User: I have a 73-residue minibinder designed against small nuclear ribonucleoprotein G from red algae (Rhodophyta).

Target: MAKYLPEMKQWMEKRLSLGLNGNRTVEGTLRGYDQFMNIVLNDCVEVKKDGERRPIGMSVIRGNSILTMETLQRGS

Starting design: SQPEMRRVIYGILDFLERHDYGYVVFDKDATLLEPDKPLSPEAREELESFLRENRDTLLEIIENGPFKFDPDQ

Predicted structure:
């Protein structure tokens, strides 16, 4: 688990796509994280199952709600 | 300030853990949007009271982001 924290450091200020519990997908800019993978995203967009994209602002997310995570931008 | 922004974020995370919610979302006006499940009346009042007491800091977080560094530092 702790071995994934270095990846989060390089993802600071990058756009992320998170798959969350309840079949929700949120994209946002990484603004903060902690050792438990609790995450703050800003400028978020929720992507609905039908492809509709809804701007939603800021998300505060517990690590245990995250099913998948990927960067929309490569490192640097 | 970043110490205040961190305190507010961890206050929200503590709330989520205590009431077993996964996440919450706020619009650009710091208005609480639906979490992963409906808030109970007790949880809603607790969260809204906390947000009301920290509204200026929450607006700062939304406008500028909570901090621009690794929270492990």
């Amino acid at each position: 688990m702790a071995k994934y924290l270095p990846e989060m450091k390089q993802w600071m200020e990058k756009r992320l796509s998170l798959g969350l519990n309840g079949n929700r997908t949120v994209e946002g800019t990484l603004r903060g994280y902690d050792q438990f993978m609790n995450i703050v995203l800003n400028d978020c967009v929720e992507v609905k199952k039908d492809g509709e994209r809804r701007p939603i602002g800021m998300s505060v997310i517990r690590g245990n709600s995250i099913l998948t995570m990927e960067t929309l931008q490569r490192g640097s | 300030s970043q110490p205040e922004m961190r305190r507010v974020i961890y206050g929200i995370l503590d709330f989520l853990e205590r009431h077993d919610y996964g996440y919450v979302v706020f619009d650009k006006d710091a208005t609480l949007l639906e979490p992963d499940k409906p808030l109970s009346p007790e949880a809603r009042e607790e969260l809204e009271s906390f947000l009301r007491e920290n509204r200026d800091t929450l607006l700062e977080i939304i406008e500028n982001g909570p901090f621009k560094f690794d929270p492990d530092q």

How does this design sit on the target?

Reply: Every structure and effect described here is computed rather than measured. The binder's first strand pairs with a target strand, with backbone hydrogen bonds from binder Gly22, Val24 and Phe26 to target Arg62, Val60 and Met58. Its first helix lays Ile9, Ile12, Leu13, Leu16 and Glu17 across target Asn38, Val40, Val60 and Arg62, while Ile61 and Ile62 of its second helix cover target Met58.

Each variant is compared with the incumbent, the best design so far. Residues belong to the binder unless I assign them to the target.

User: What does Ile61Tyr do?

Reply: Predicted affinity stays about the same. Isoleucine rests on target Met58, and the larger tyrosine also reaches target Arg31 and Val40. Elsewhere, Phe69 gains a backbone hydrogen bond with target Tyr33. The wider contact brings no clear benefit, so the starting design remains the incumbent.

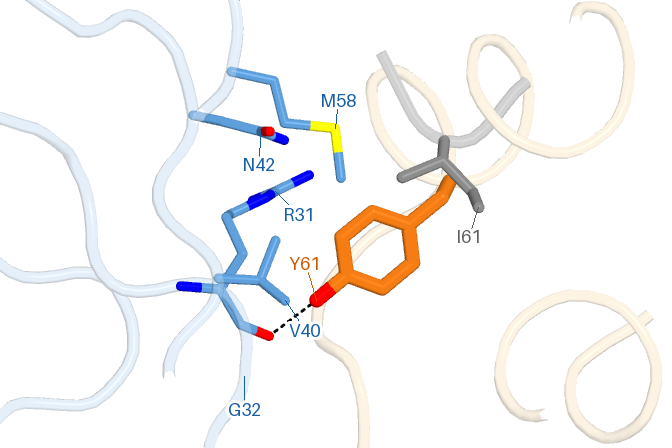
Ile61Tyr, with the old side chain in gray, the new one in orange, and target residues including Arg31, Val40 and Met58 in blue. The close-ups each come from a single predicted structure, whose polar contacts are dashed; only those that persist from model to model count as bonds in the text.

User: And Tyr21Ala/Phe67Val?

Reply: This pair of loop mutations is computed to be neutral and is not kept. Tyr21 only grazes target Arg62, whereas alanine hydrogen-bonds to it through the backbone. At position 67, packing against target Arg31 gives way to a bond between backbones. Either the rings contribute little or the new bonds offset their loss.

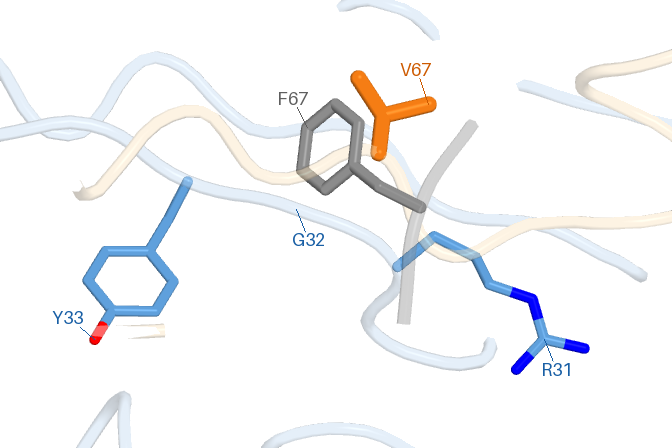
Phe67Val beside target Arg31, Gly32 and Tyr33.

User: How does Asp27Asn/Phe67Tyr fare?

Reply: It is expected to neither help nor hurt. Loop residue Asp27 has no stable partner on the target, and asparagine merely brushes target Gly57. Tyrosine leans on target Arg31 just as phenylalanine does. Although the Ile61 backbone picks up a hydrogen bond to target Asn42, the incumbent stands.

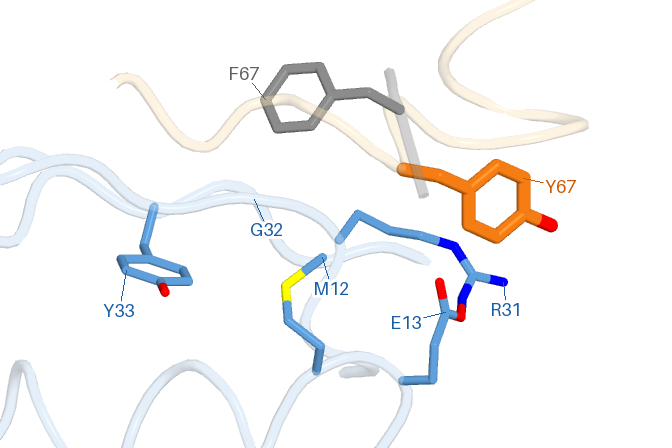
Phe67Tyr with target Met12, Glu13, Arg31 and Tyr33.

User: What about Tyr23Arg, in the first strand?

Reply: Predicted binding is essentially unchanged, so tyrosine stays. It lies against target Leu20, Arg24 and Ile61 and hydrogen-bonds to that arginine. The new Arg23 still touches target Leu20 and Ile61 and forms a salt bridge with target Glu46, but it brings positive charge close to target Arg24. Glu17 also loses contact with target Arg62. The gains and losses may cancel.

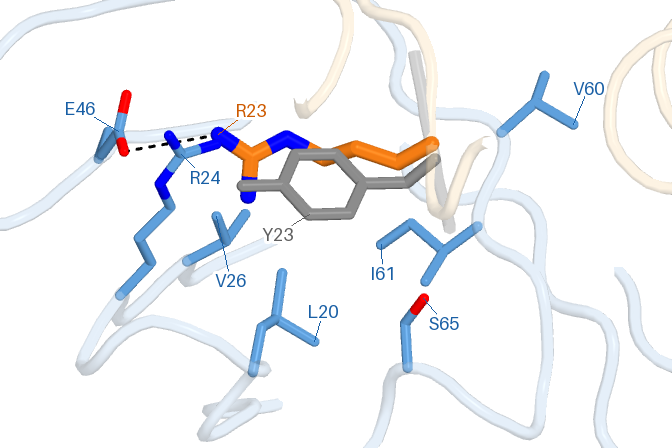
Tyr23Arg among target Leu20, Arg24, Glu46 and Ile61.

User: What happens with Ile61Leu?

Reply: The mutation is computed to make little difference and is set aside. Leucine and isoleucine are hydrophobic and equal in size, and both sit against target Met58. Together with the tyrosine variant, this suggests that the contact tolerates several shapes.

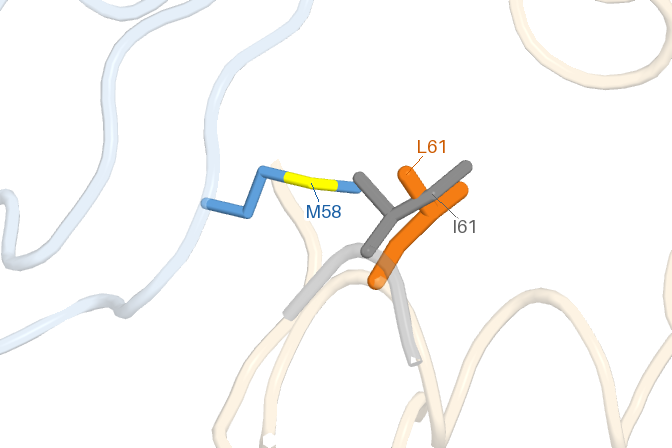
Ile61Leu next to target Met58.

User: And Phe69Asp?

Reply: Predicted affinity hardly moves. Neither side chain holds a consistent contact with the target from this loop position, which may be why such a sharp change in chemistry is tolerated. Elsewhere, Tyr10 gains a hydrogen bond to target Asp34 and Leu13 meets target Arg62. The starting design is still the incumbent.

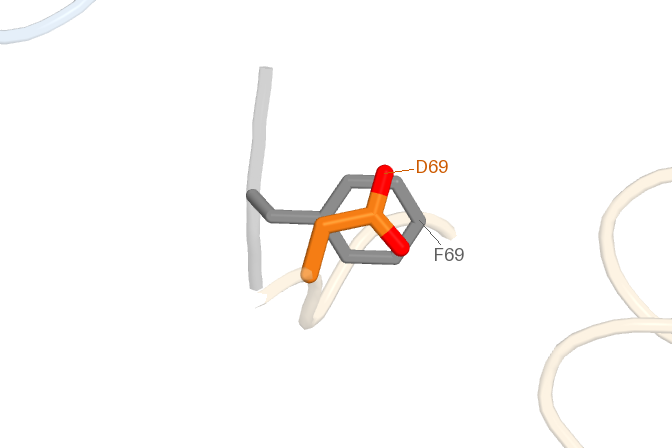
Phe69Asp, with the old binder overlaid on the new pose and no target residue near enough to draw.

User: What does Val25Phe do?

Reply: It is predicted to strengthen binding, and this variant becomes the incumbent. From the first strand, valine reaches only target Ile56. Phenylalanine keeps that contact and extends to target Arg24, Val26 and Ser59. Its neighbors gain too, with Tyr23 settling against target Ser65 and Phe26 against target Val60. A longer side chain probably engages a part of the target's sheet that valine is too short to cover.

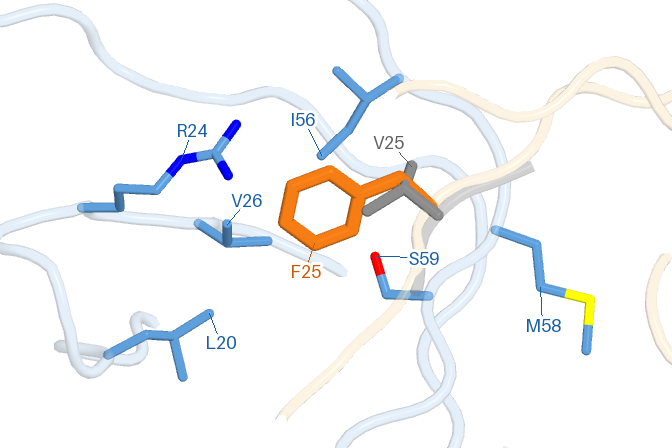
Val25Phe with target Arg24, Val26, Ile56 and Ser59.

User: How about Asn64Met?

Reply: No real change in binding is expected, and the Val25Phe design stays the incumbent. This loop residue hydrogen-bonds to target Arg31 through its backbone, which methionine does equally well. Leu13 gains contact with target Arg62, while the Pro35 backbone loses a hydrogen bond to target Arg24.

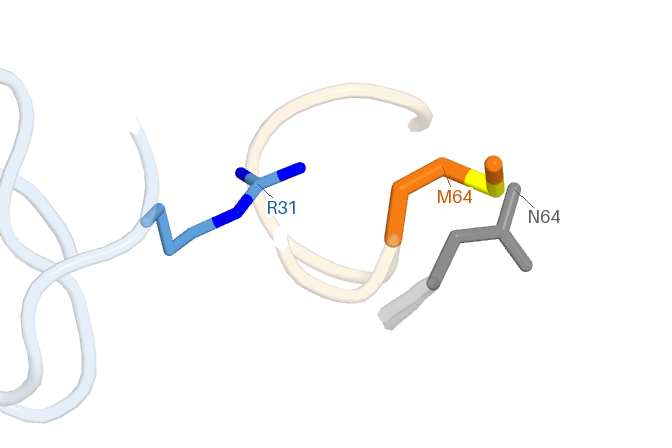
Asn64Met beside target Arg31.

User: What comes of Phe25Lys?

Reply: Predicted affinity is about level with the incumbent's, so phenylalanine stays. Of the ring's contacts, lysine retains only target Ile56, but it adds a salt bridge with target Glu46. Asp36 pairs with target Arg24, though it also nears the like charge of target Glu46, and Phe26 gains a backbone bond with target Gly57.

Against that, Tyr23 loses its hydrogen bond to the backbone of target Asn21 and its contact with target Ser65, and Phe26 leaves target Val60. Polar interactions seem able to replace packing here.

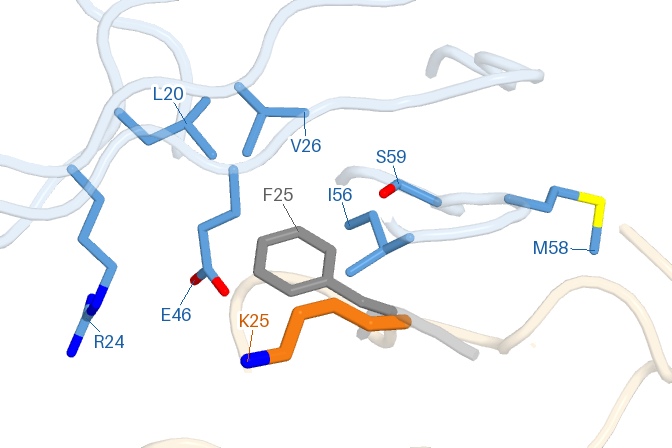
Phe25Lys with target Arg24, Glu46 and Ile56.

User: And Tyr10Pro/Asp27Leu?

Reply: The pair is computed to be neither favorable nor unfavorable, and it is not carried forward. Tyr10, in the first helix, skims target Asp34, while proline makes no lasting contact. Leu27 finds a hydrophobic partner in target Ile56, but Phe26 parts from target Val60 and Asn64 loses its bond to target Arg31. Proline often strains a helix, though any such cost cannot be separated from the leucine's effect.

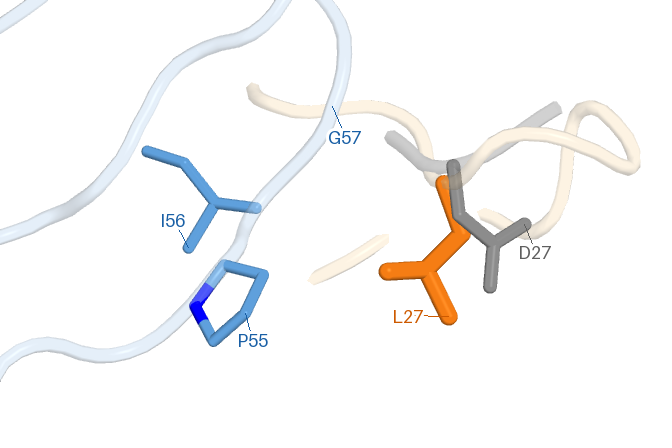
Asp27Leu near target Pro55, Ile56 and Gly57.

User: What about Ile12Glu/Leu16Lys?

Reply: This variant is predicted to weaken binding greatly, and it is dropped. In the incumbent, both first-helix residues cover target Val60, and Leu16 also lies along target Arg62. The variant cannot be placed on the target reliably, so its contacts are unknown. Burying charges against a valine is plausibly costly, and lysine might repel the arginine, but neither mutation can be blamed individually.

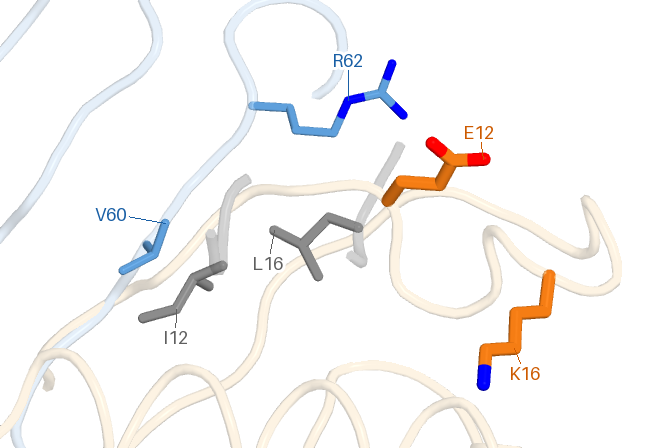
Ile12Glu/Leu16Lys overlaid on the earlier design's pose, with target Val60 and Arg62.

User: How does Phe25Gln/Asp72Glu compare?

Reply: Its predicted binding is much like that of the incumbent, which stays. Glutamine gives up target Val26 but still lies against target Ile56 and Ser59, and it hydrogen-bonds to target Arg24 and Ser59. Near the binder's end, Glu72 loses the aspartate's faint contact with target Gln35.

As with lysine, Asp36 pairs with target Arg24, Phe26 trades target Val60 for a backbone bond with target Gly57, and Tyr23 lets go of target Asn21 and Ser65. Reach may matter more than aromaticity at position 25.

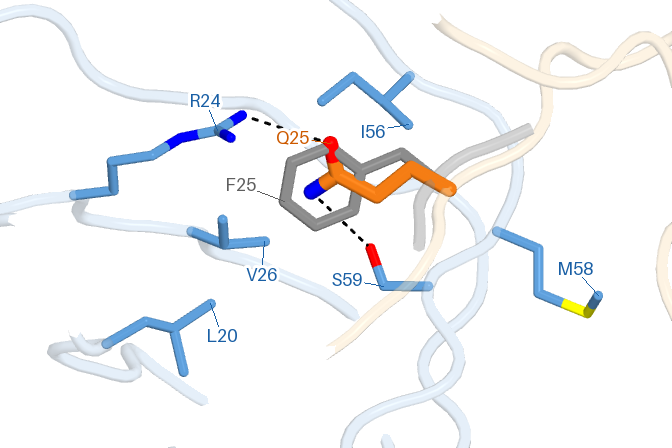
Phe25Gln with target Arg24, Ile56 and Ser59.

User: What does Phe26Ile/Phe69Leu do?

Reply: Predicted affinity increases, and both mutations join Phe25 in the new incumbent. Ile26 preserves the strand's backbone bond and packing with target Met58 but no longer touches target Val60, which Ile9 now reaches.

Phe69, though unengaged in the starting design, lies against target Gly32, Tyr33, Asp34, Asn38 and Val40 in the Val25Phe design. Leucine keeps target Gly32, Tyr33 and Asp34, while Phe67 takes up target Val40. Smaller hydrophobic side chains may let their neighbors fit more snugly, but no variant isolates either mutation.

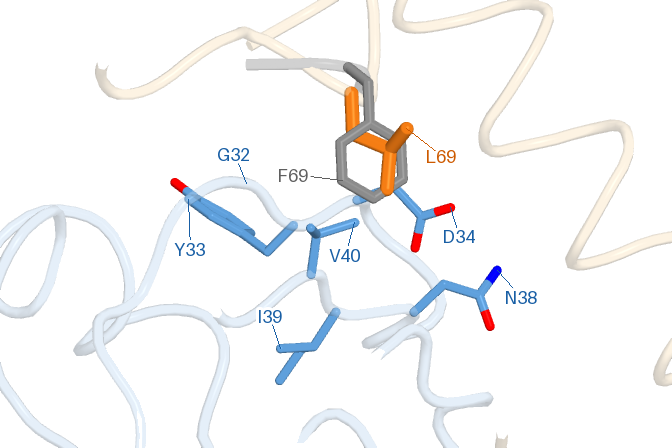
Phe69Leu with target Gly32, Tyr33, Asp34, Asn38 and Val40.

User: And Phe67Val on this incumbent?

Reply: It is expected to leave binding about where it is, so Phe67 is retained. Valine keeps the backbone hydrogen bond with target Arg31 but lacks the ring's packing against target Arg31 and Val40, and Leu69 slips off target Asp34. The ring appears dispensable, at least while the backbone pairing holds.

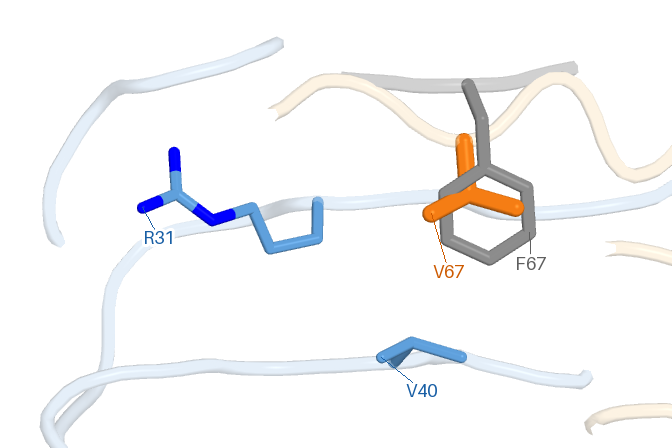
Phe67Val beside target Arg31 and Val40.

User: What about Pro35Ala, in the second strand?

Reply: The mutation is computed to be favorable and is carried into the incumbent. Proline and alanine both make only glancing contact with target Arg24, so direct contact does not explain the gain. Next door, however, Glu34 forms salt bridges with target Arg24 and Arg54, despite approaching the like charge of target Glu46. Removing the rigid proline may free the strand to position that glutamate.

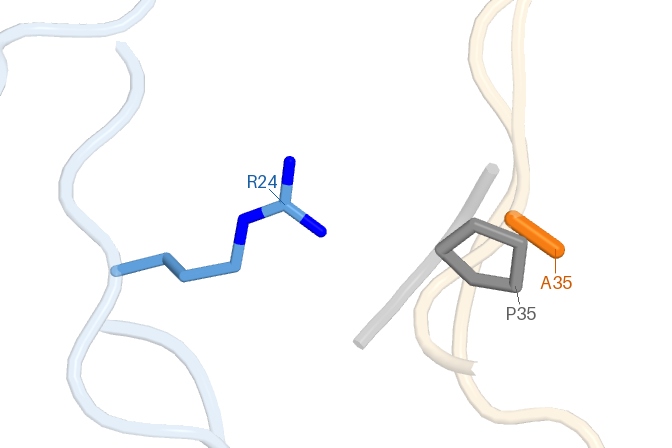
Pro35Ala next to target Arg24.

User: How does Ile61Val/Phe67Tyr fare?

Reply: Predicted affinity holds roughly steady, and neither mutation is kept. Like isoleucine, Val61 touches target Met58 and bonds to target Asn42 through its backbone. Tyr67 maintains the backbone bond with target Arg31 but loses the packing against target Arg31 and Val40. Both positions again look tolerant.

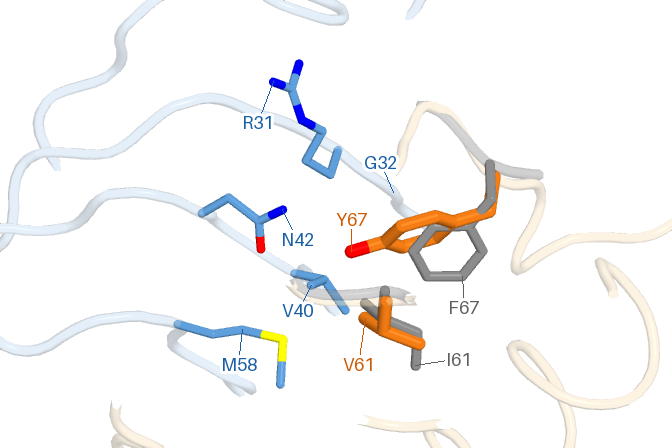
Ile61Val/Phe67Tyr with target Arg31, Val40, Asn42 and Met58.

User: Which design is best overall?

Reply: It is the one carrying Val25Phe/Phe26Ile/Pro35Ala/Phe69Leu. It is predicted to bind far more strongly than the starting design, and its interface is modelled with confidence.

Final design: SQPEMRRVIYGILDFLERHDYGYVFIDKDATLLEADKPLSPEAREELESFLRENRDTLLEIIENGPFKLDPDQ

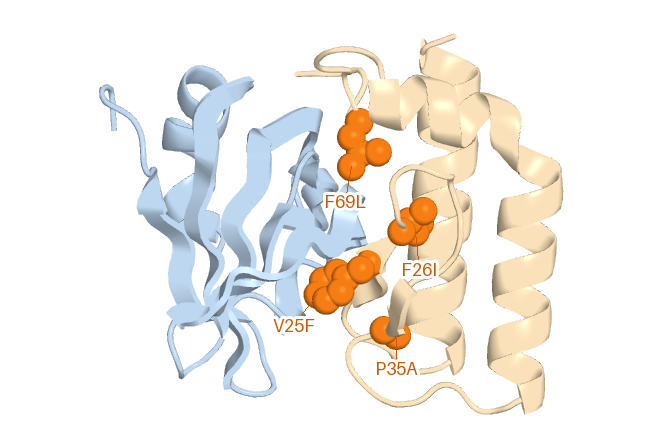
The whole final complex, with the target in pale blue, the binder in pale orange, and the side chains that differ from the start as orange spheres.

User: What does this target want from a binder?

Reply: The predictions favor backbone pairing from binder positions 22, 24 and 26 to target Arg62, Val60 and Met58, backed by a hydrophobic helix face of Ile9, Ile12, Leu13 and Leu16 over target Val40, Val60 and Arg62. Introducing charges at positions 12 and 16 together is the clearest thing to avoid.

At position 25, they favor a side chain longer than valine that touches target Ile56 and reaches beyond it, whether phenylalanine, lysine or glutamine. They also prefer isoleucine at 26 with leucine at 69 over phenylalanine at both, and alanine over proline at 35, possibly because Glu34 can then meet target Arg24 and Arg54.

Position 61 accepts various hydrophobic or aromatic side chains against target Met58, and positions 64 and 67, which hold target Arg31 through their backbones, tolerate the replacements tried. An added contact alone often brings no predicted gain, so each mutation is best judged together with what its neighbors gain and lose.